Researcher: A lone tyrosine sits among the helices of our site on ATP synthase subunit delta from Eubacterium pyruvativorans, and a 75-residue minibinder is modelled against it.

The target sequence is: MERAIADIYARGMYAAARDAGKTDEVREELLGLRDILRAEKLFRRFLQDPAISRDEKKEKIHTIFDGKVTDETRNFLCLLVDKGRMALFPKITEQYIAIDDAEHEVAEGVIQSAVPLTPDQLSRFEEQVGAFYGKKIVLRNRVEPKLIGGVKIYAEDRLIDASLASRLEELNERIQRG

The starting binder is: MKLTREEIVEIYNNPFYRDIVIRLYGEPSEEEFVDNFENYSGEFSDEVIEKMTDEEKIEYYRLSIKYGLTDSFLQ

This is the structural model for those sequences.
């Protein structure tokens, strides 16, 4: 149960950091805050003490962190205080890092064509395949002169199915004709 | 921190937030929502949040972090 709750907060935080283009900065800030909370036991107790009002905790967060972290990280701390979830901060940080690591995974594939693809053509195929699989895709072009029509794409050890092939064929035809 | 009218309009037009508001309060006009934002607060009660799906909670938390919705007291 706590792991599931922590994952939801981490996914919300990651999405907000991504909206701001600050996923790397937020990662570093969460790690730094984890270290601060580990070292500063009185501050950790203050943030977790149910006898201290949420407003008092949020005021302290602003006093300490305004101008020192991203707005997203400060707002995240205020959210956790408001929901009484500060004790989950270490697990949320772990899940944020796991999400960020997974987002940097890039699937590799091969696109076969009868003639060499231009860089622009290759990029467009990468976008279409990436959109189809919901991943960043990097394709290597292999020229197969015996290939009859179109392209063959292999990603994640699979030949791309006919529905994607039809959409990619339409794109290929537009690029070839101009 | 006080939200601008433009930021409140952005929230009004967010599909996930709008679906939650419609379920809880009906479908306010944009003007009604903006003028009475505290009644539609970006800070839902714990009971309301518990009824959200995981995807709805993720989107709510994303918006709360983006706009500082739990932070409006410290304007």
């Amino acid at each position: 149960m706590e792991r599931a709750i922590a994952d939801i907060y981490a996914r919300g935080m990651y999405a907000a950091a991504r909206d701001a283009g600050k996923t790397d900065e937020v990662r570093e800030e969460l790690l730094g805050l984890r270290d601060i909370l580990r070292a500063e036991k009185l501050f950790r107790r203050f943030l977790q003490d149910p006898a201290i009002s949420r407003d008092e905790k949020k005021e302290k967060i602003h006093t300490i962190f305004d101008g020192k972290v991203t707005d997203e990280t400060r707002n995240f701390l205020c959210l956790l205080v408001d929901k009484g979830r500060m004790a989950l901060f270490p697990k949320i940080t772990e899940q944020y890092i796991a999400i960020d690591d997974a987002e940097h995974e890039v699937a590799e594939g091969v696109i076969q064509s009868a003639v060499p693809l231009t860089p622009d053509q290759l990029s467009r195929f990468e976008e279409q395949v990436g959109a189809f699989y919901g991943k960043k895709i990097v394709l290597r072009n292999r020229v197969e002169p015996k290939l009859i029509g179109g392209v063959k794409i292999y990603a994640e050890d699979r030949l791309i199915d006919a529905s994607l092939a039809s959409r990619l064929e339409e794109l290929n035809e537009r690029i070839q004709r101009g | 921190m006080k939200l601008t009218r433009e930021e409140i309009v952005e929230i009004y037009n967010n599909p996930f937030y709008r679906d939650i508001v419609i379920r809880l309060y009906g479908e306010p006009s944009e003007e009604e929502f903006v003028d009475n934002f505290e009644n539609y607060s970006g800070e839902f009660s714990d009971e309301v949040i518990e009824k959200m799906t995981d995807e709805e909670k993720i989107e709510y938390y994303r918006l709360s972090i983006k706009y500082g919705l739990t932070d409006s007291f410290l304007q």

Modeller: Every structure and binding effect here is computed, and none is measured. That tyrosine is target Tyr9. The binder's fifth helix lies across it, and the following loop reaches target Lys58, His62 and Asp82. Each step edits the binder and is compared with the incumbent, the best design so far.

Researcher: The first step is Asn39Glu, Glu43Gly, Thr70Ser and Phe73Tyr. Glu43 sits near target Asp82, Thr70 meets target Lys58, Leu79 and Asp82, and Phe73 grazes target Asp55.

Modeller: Predicted binding is about the same, so the start remains the incumbent. Ser70 gives up target Leu79 but hydrogen-bonds to Asp82, perhaps an even trade.

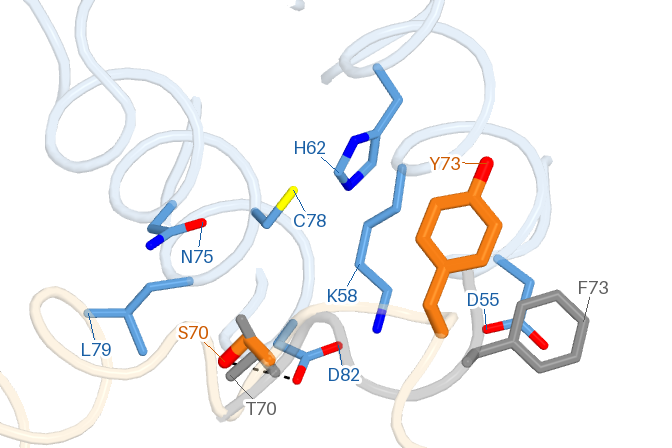
Thr70Ser and Phe73Tyr near target Lys58, Leu79 and Asp82, with old side chains gray, new ones orange and target residues blue. The close-ups each come from a single predicted structure, whose polar contacts are dashed; a bond that most other predictions lack is treated as absent in the text.

Researcher: What about Asp54Glu, Phe73Tyr and Leu74Asn? Asp54 rests on target Ile8, and Leu74 on target Lys58.

Modeller: No real change is expected, and nothing is kept. Glu54 still meets target Ile8, and Tyr73 finds His62, possibly offsetting the contact lost at binder position 74.

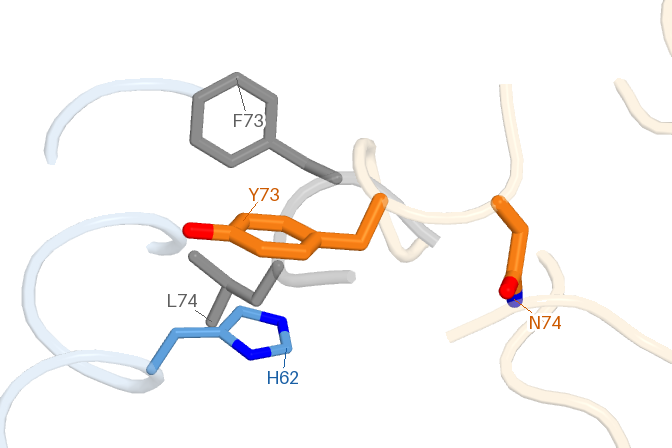
Phe73Tyr and Leu74Asn near target His62, with the old binder laid onto the new pose.

Researcher: Next come Arg62Trp, Tyr67His and Leu74Ile. Arg62 lies over target Ala15 and Ala16 and forms a salt bridge with Asp19, while Tyr67 brushes target Asn75.

Modeller: These are predicted to weaken binding greatly. Trp62 covers the alanines but cannot pair with target Asp19. That is a likely cost, even though binder Lys66 picks up the bridge.

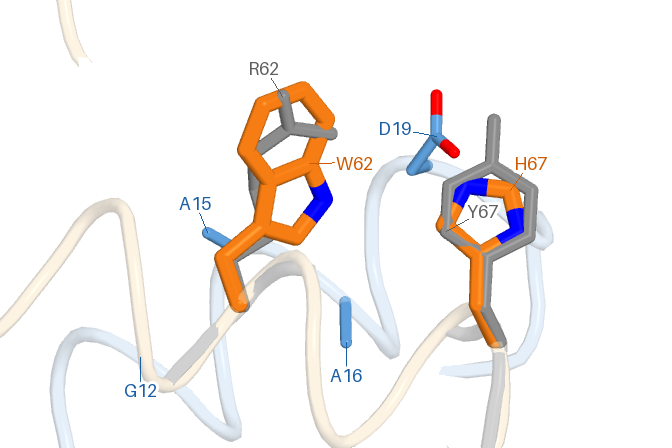
Arg62Trp and Tyr67His, with target Ala15, Ala16 and Asp19.

Researcher: Suppose Tyr12Trp joins Asp54Glu, Phe73Tyr and Leu74Asn. Tyr12, in the first helix, has no stable target contact.

Modeller: This design is predicted to bind better and becomes the incumbent. The other edits were neutral together, which points to Trp12, at least in their company. It stays off the target, so contacts don't explain the gain.

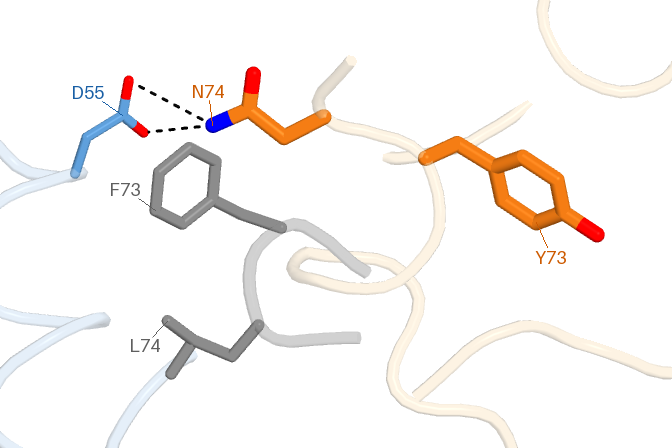
Leu74Asn and Phe73Tyr near target Asp55, with the old binder laid onto the new pose.

Researcher: Now Ser64Arg, Ile65Trp, Lys66Asp and Thr70Tyr. Ile65 nestles among target Met13, Ala16, Glu72, Phe76 and Leu79. Ser64 and Lys66 only skim the surface, and Thr70 still meets target Asp82.

Modeller: They are expected to hurt badly, and no reliable pose emerges. Tryptophan may overfill that largely hydrophobic pocket, though any of these edits could contribute.

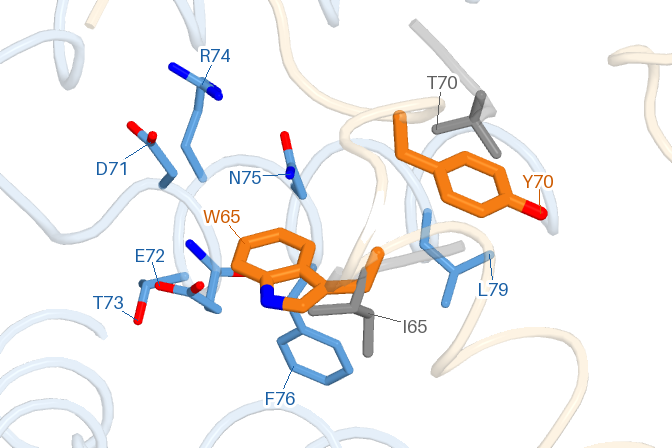
Ile65Trp and Thr70Tyr laid onto the earlier design's pose, near target Asn75, Phe76 and Leu79.

Researcher: How about Glu43Gly, Ser72Gln and Asn74Leu? Glu43 now bridges to target Arg54 and Lys83, beside the like-charged Asp82. The others lack stable contacts.

Modeller: The prediction hardly moves, and the incumbent stays. Gly43 loses both bridges but also escapes the repulsion, so the effects may cancel.

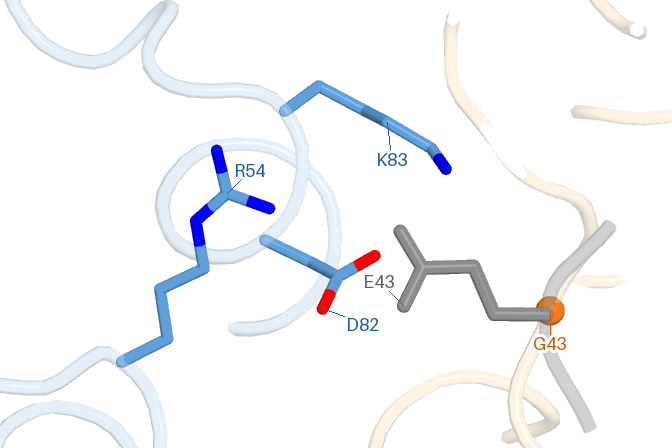
Glu43Gly beside target Arg54, Asp82 and Lys83.

Researcher: Consider Tyr17Val, Glu43Phe, Tyr61Phe and Ser64Ala. Tyr61 lies against target Ile8, Tyr9 and Leu79, hydrogen-bonding to Tyr9. Tyr17 is off the interface.

Modeller: Binding is predicted to hold level, so the incumbent stands. Phe61 keeps the packing without the hydrogen bond, suggesting that the ring matters more than the hydroxyl. Ala64 settles on target Leu79.

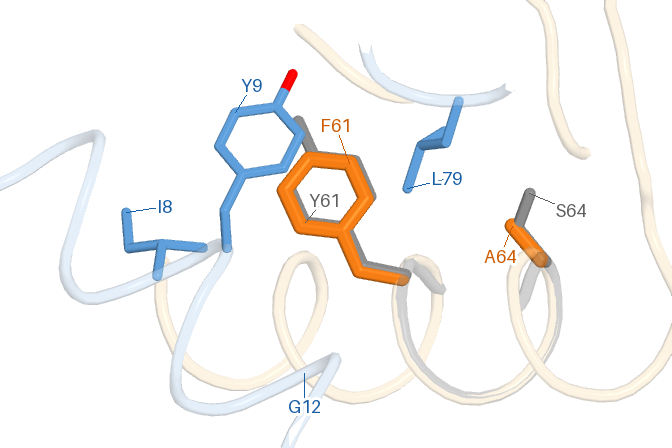
Tyr61Phe and Ser64Ala with target Ile8, Tyr9 and Leu79.

Researcher: And Glu43Asp, Ile58Thr and Tyr61His? Ile58 leans on target Ile8 and Arg11, near Tyr61.

Modeller: That variant is predicted to bind worse. Thr58 loses target Ile8, Asp43 loses Arg54, and His61 packs without the hydrogen bond. Smaller, more polar residues at binder positions 58 and 61 probably suit this greasy patch poorly.

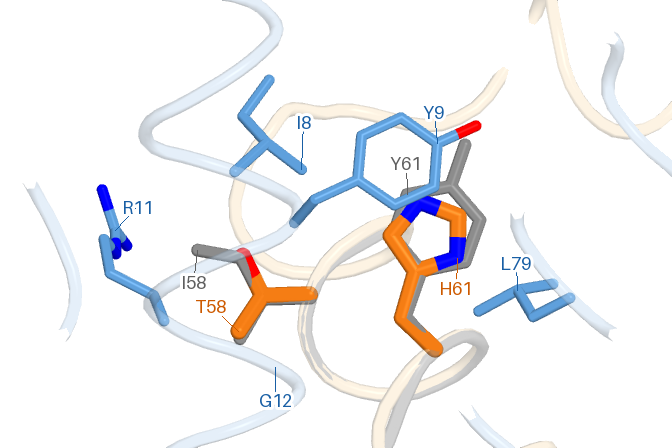
Tyr61His and Ile58Thr with target Ile8, Tyr9 and Arg11.

Researcher: Take Phe44Trp, Lys57Trp, Ile58Leu and Asn74Arg. Phe44 grazes target Lys83, and both Lys57 and Ile58 touch target Ile8.

Modeller: The set is predicted to weaken binding sharply. Trp57 reaches target Ile8 and Arg11, but Leu58 and Glu54 come off Ile8. Isoleucine's shape may matter, or the tryptophan may crowd its neighbours.

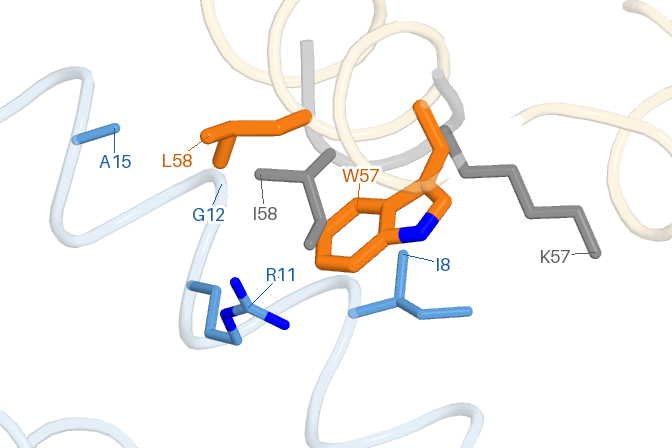
Ile58Leu and Lys57Trp against target Ile8 and Arg11.

Researcher: What of Phe44Leu, Lys66Ala, Thr70Asp and Asp71Lys? Thr70's backbone hydrogen-bonds to target Lys58, and Asp71 hydrogen-bonds to target His62.

Modeller: They are expected to hurt. Asp70 gains a salt bridge to target Lys58 but brings negative charge beside Asp82, while Lys71 loses His62. The loop's charges seem mismatched.

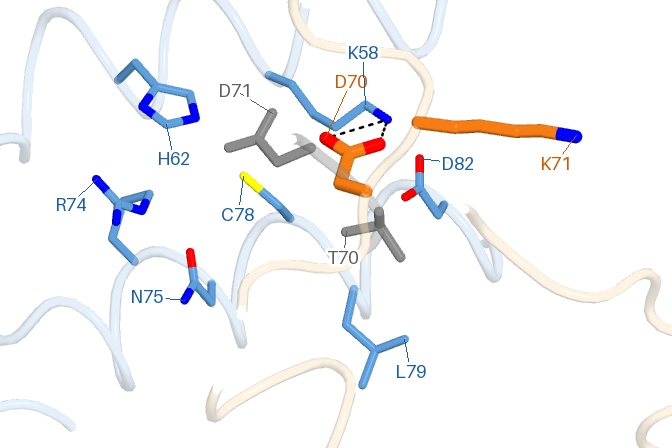
Thr70Asp and Asp71Lys among target Lys58, His62 and Asp82.

Researcher: Then Glu10Asp, Phe16Tyr and Thr53Ser. None of the old residues makes lasting contact with the target.

Modeller: Together they are predicted to strengthen binding, giving a new incumbent. They remain off the target, but elsewhere Arg62 gains target Gly12, Lys66 rests on Asp19, and Thr70 hydrogen-bonds to Asp82. The binder may seat differently, though no single edit can be credited.

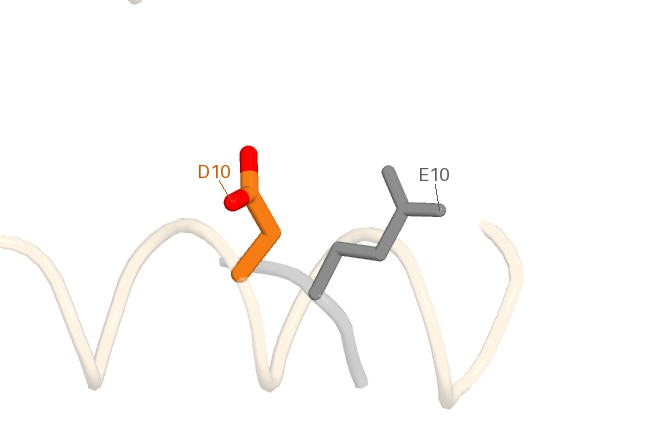
Glu10Asp, with no target residue near enough to be drawn.

Researcher: Next are Arg62Ser, Ile65Arg and Tyr73Gln. Arg62 pairs with target Asp19, Ile65 fills its pocket, and Tyr73 now touches target His62.

Modeller: Predicted binding is far worse, with no dependable pose. Removing the salt bridge while pushing a charge into the hydrophobic pocket is a plausible cause.

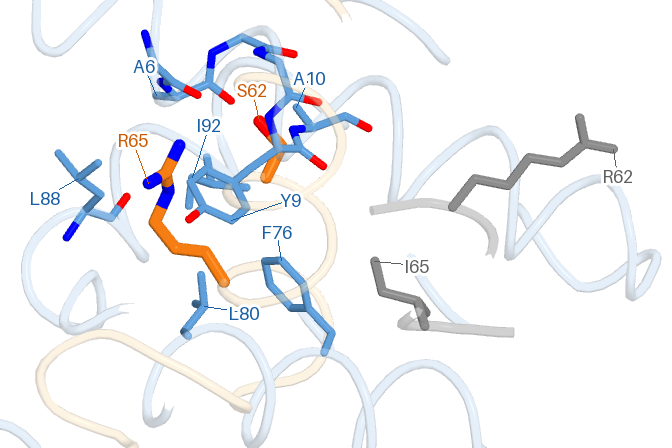
Ile65Arg and Arg62Ser laid onto the earlier design's pose, with target Ile8, Tyr9 and Phe76.

Researcher: What happens with Phe44Leu, Lys57Pro, Ser64Val and Tyr73Trp? Phe44's backbone hydrogen-bonds to target Lys83, Lys57 touches Ile8, and Ser64 skims Leu79.

Modeller: They are expected to hurt a great deal. Val64 rests on target Leu79, but Leu44 and Trp73 lose their partners. Pro57 still touches target Ile8, yet proline may distort the main binding helix.

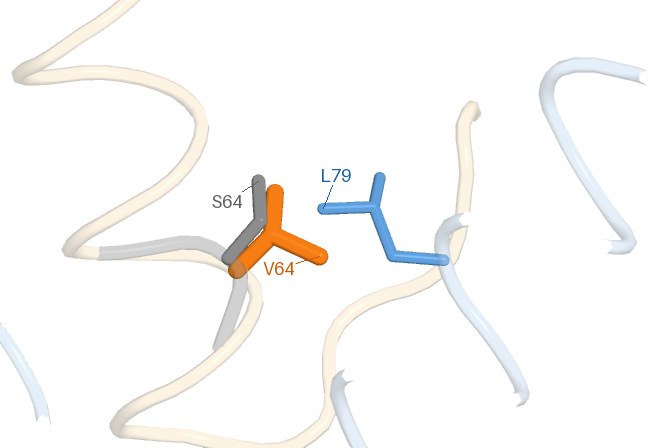
Ser64Val beside target Leu79.

Researcher: Now Glu43Arg, Phe44Leu, Glu54Gln and Lys66Glu. Glu43 pairs with target Arg54 and Lys83, Glu54 touches Ile8, and Lys66 pairs with Asp19.

Modeller: Binding is predicted to weaken severely, and the pose is uncertain. Both charge reversals would turn attractive partners into repulsive ones, which may explain it.

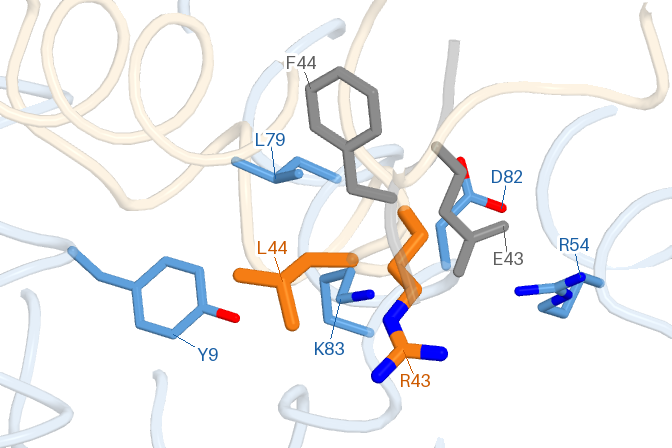
Glu43Arg and Phe44Leu laid onto the earlier design's pose, near target Arg54, Asp82 and Lys83.

Researcher: How do Ser64Gln, Ile65Lys, Thr70Asp and Asp71Leu fare? Ile65 holds the pocket, Thr70 bonds to target Lys58 and Asp82, and Asp71 to His62.

Modeller: This design is predicted to bind much worse and has no trustworthy pose. Lys65 would probably bury a charge, and Asp70 would face target Asp82.

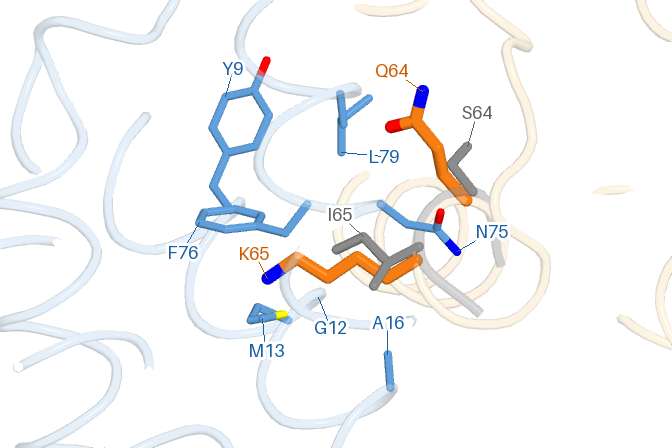
Ile65Lys and Ser64Gln laid onto the earlier design's pose, near target Met13, Phe76 and Leu79.

Researcher: Consider Ile65Met, Tyr67Trp and Asp71Asn. Ile65's contacts include target Ala16 and Glu72, Tyr67 brushes Asn75, and Asp71 bonds to His62.

Modeller: A large loss of binding is predicted. Asn71 keeps its hydrogen bond and Trp67 stays peripheral, but Met65 loses target Ala16 and Glu72. The pocket may need a branched shape as well as hydrophobicity.

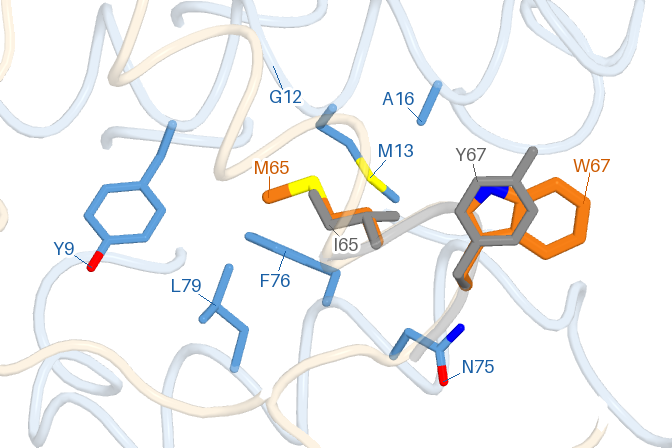
Ile65Met and Tyr67Trp with target Met13, Ala16, Asn75 and Phe76.

Researcher: And Tyr61Ile, Arg62Thr, Ser64Tyr and Asn74Val? Tyr61 spans target Ile8, Tyr9 and Leu79, Arg62 reaches Asp19, and the others make only glancing contact.

Modeller: These are expected to hurt considerably. Ile61 loses target Leu79 and the hydrogen bond to Tyr9. Thr62 bonds to the backbone of target Gly12, which apparently cannot replace the salt bridge.

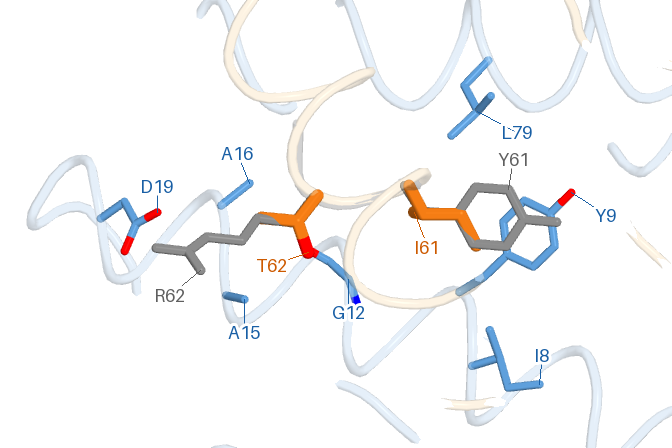
Tyr61Ile and Arg62Thr with target Tyr9, Gly12, Asp19 and Leu79.

Researcher: What about Phe44Glu, Arg62Ser and Tyr73Glu? The old residues meet target Lys83, Asp19 and His62, respectively.

Modeller: The variant is predicted to bind far worse. Ser62 retains only target Gly12, and the binder's hold on Lys83 loosens, while Glu73 keeps His62. Every replacement of Arg62 accompanies a large predicted loss, although none comes alone.

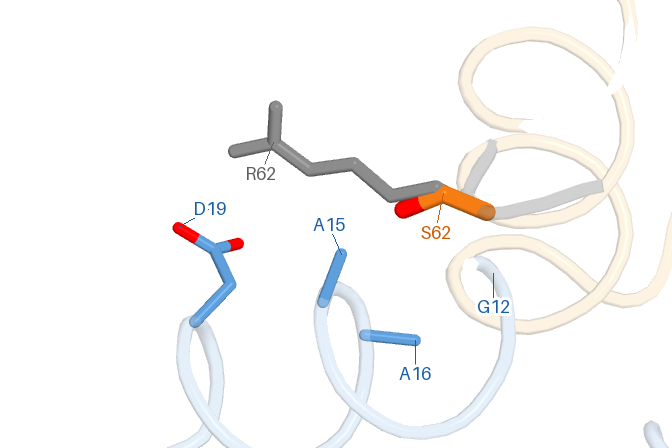
Arg62Ser with target Gly12, Ala15, Ala16 and Asp19.

Researcher: Which design comes out best?

Modeller: The incumbent from step eleven, carrying Glu10Asp, Tyr12Trp, Phe16Tyr, Thr53Ser, Asp54Glu, Phe73Tyr and Leu74Asn. It is predicted to bind far better than the start, with a confidently modelled interface.

Its sequence is: MKLTREEIVDIWNNPYYRDIVIRLYGEPSEEEFVDNFENYSGEFSDEVIEKMSEEEKIEYYRLSIKYGLTDSYNQ

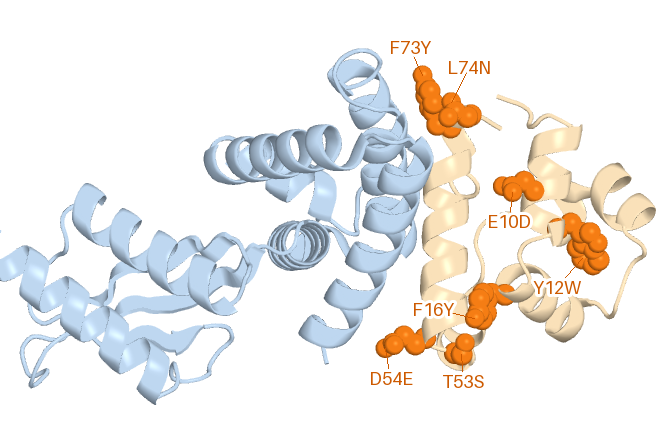
The final complex, with the target pale blue, the binder pale orange and side chains that differ from the start as orange spheres.

Researcher: So what does this target want from a binder?

Modeller: The predictions favor a helix with isoleucine at 65 in the pocket by target Met13 and Phe76, isoleucine at 58 on target Ile8, tyrosine or phenylalanine at 61 against target Tyr9, and arginine at 62 reaching target Asp19, supported by binder Lys66. In the loop, they favor a small hydroxyl residue at 70 and the original Asp71. Binder positions 43 and 74 are more forgiving, and the gains come with edits away from the interface.

Because edits come in groups, the cautions are inferences. The predictions argue against bulk or charge at binder position 65, losing Arg62, proline in the binding helix, and acidic side chains facing target Asp19 or placed at 70 beside target Asp82.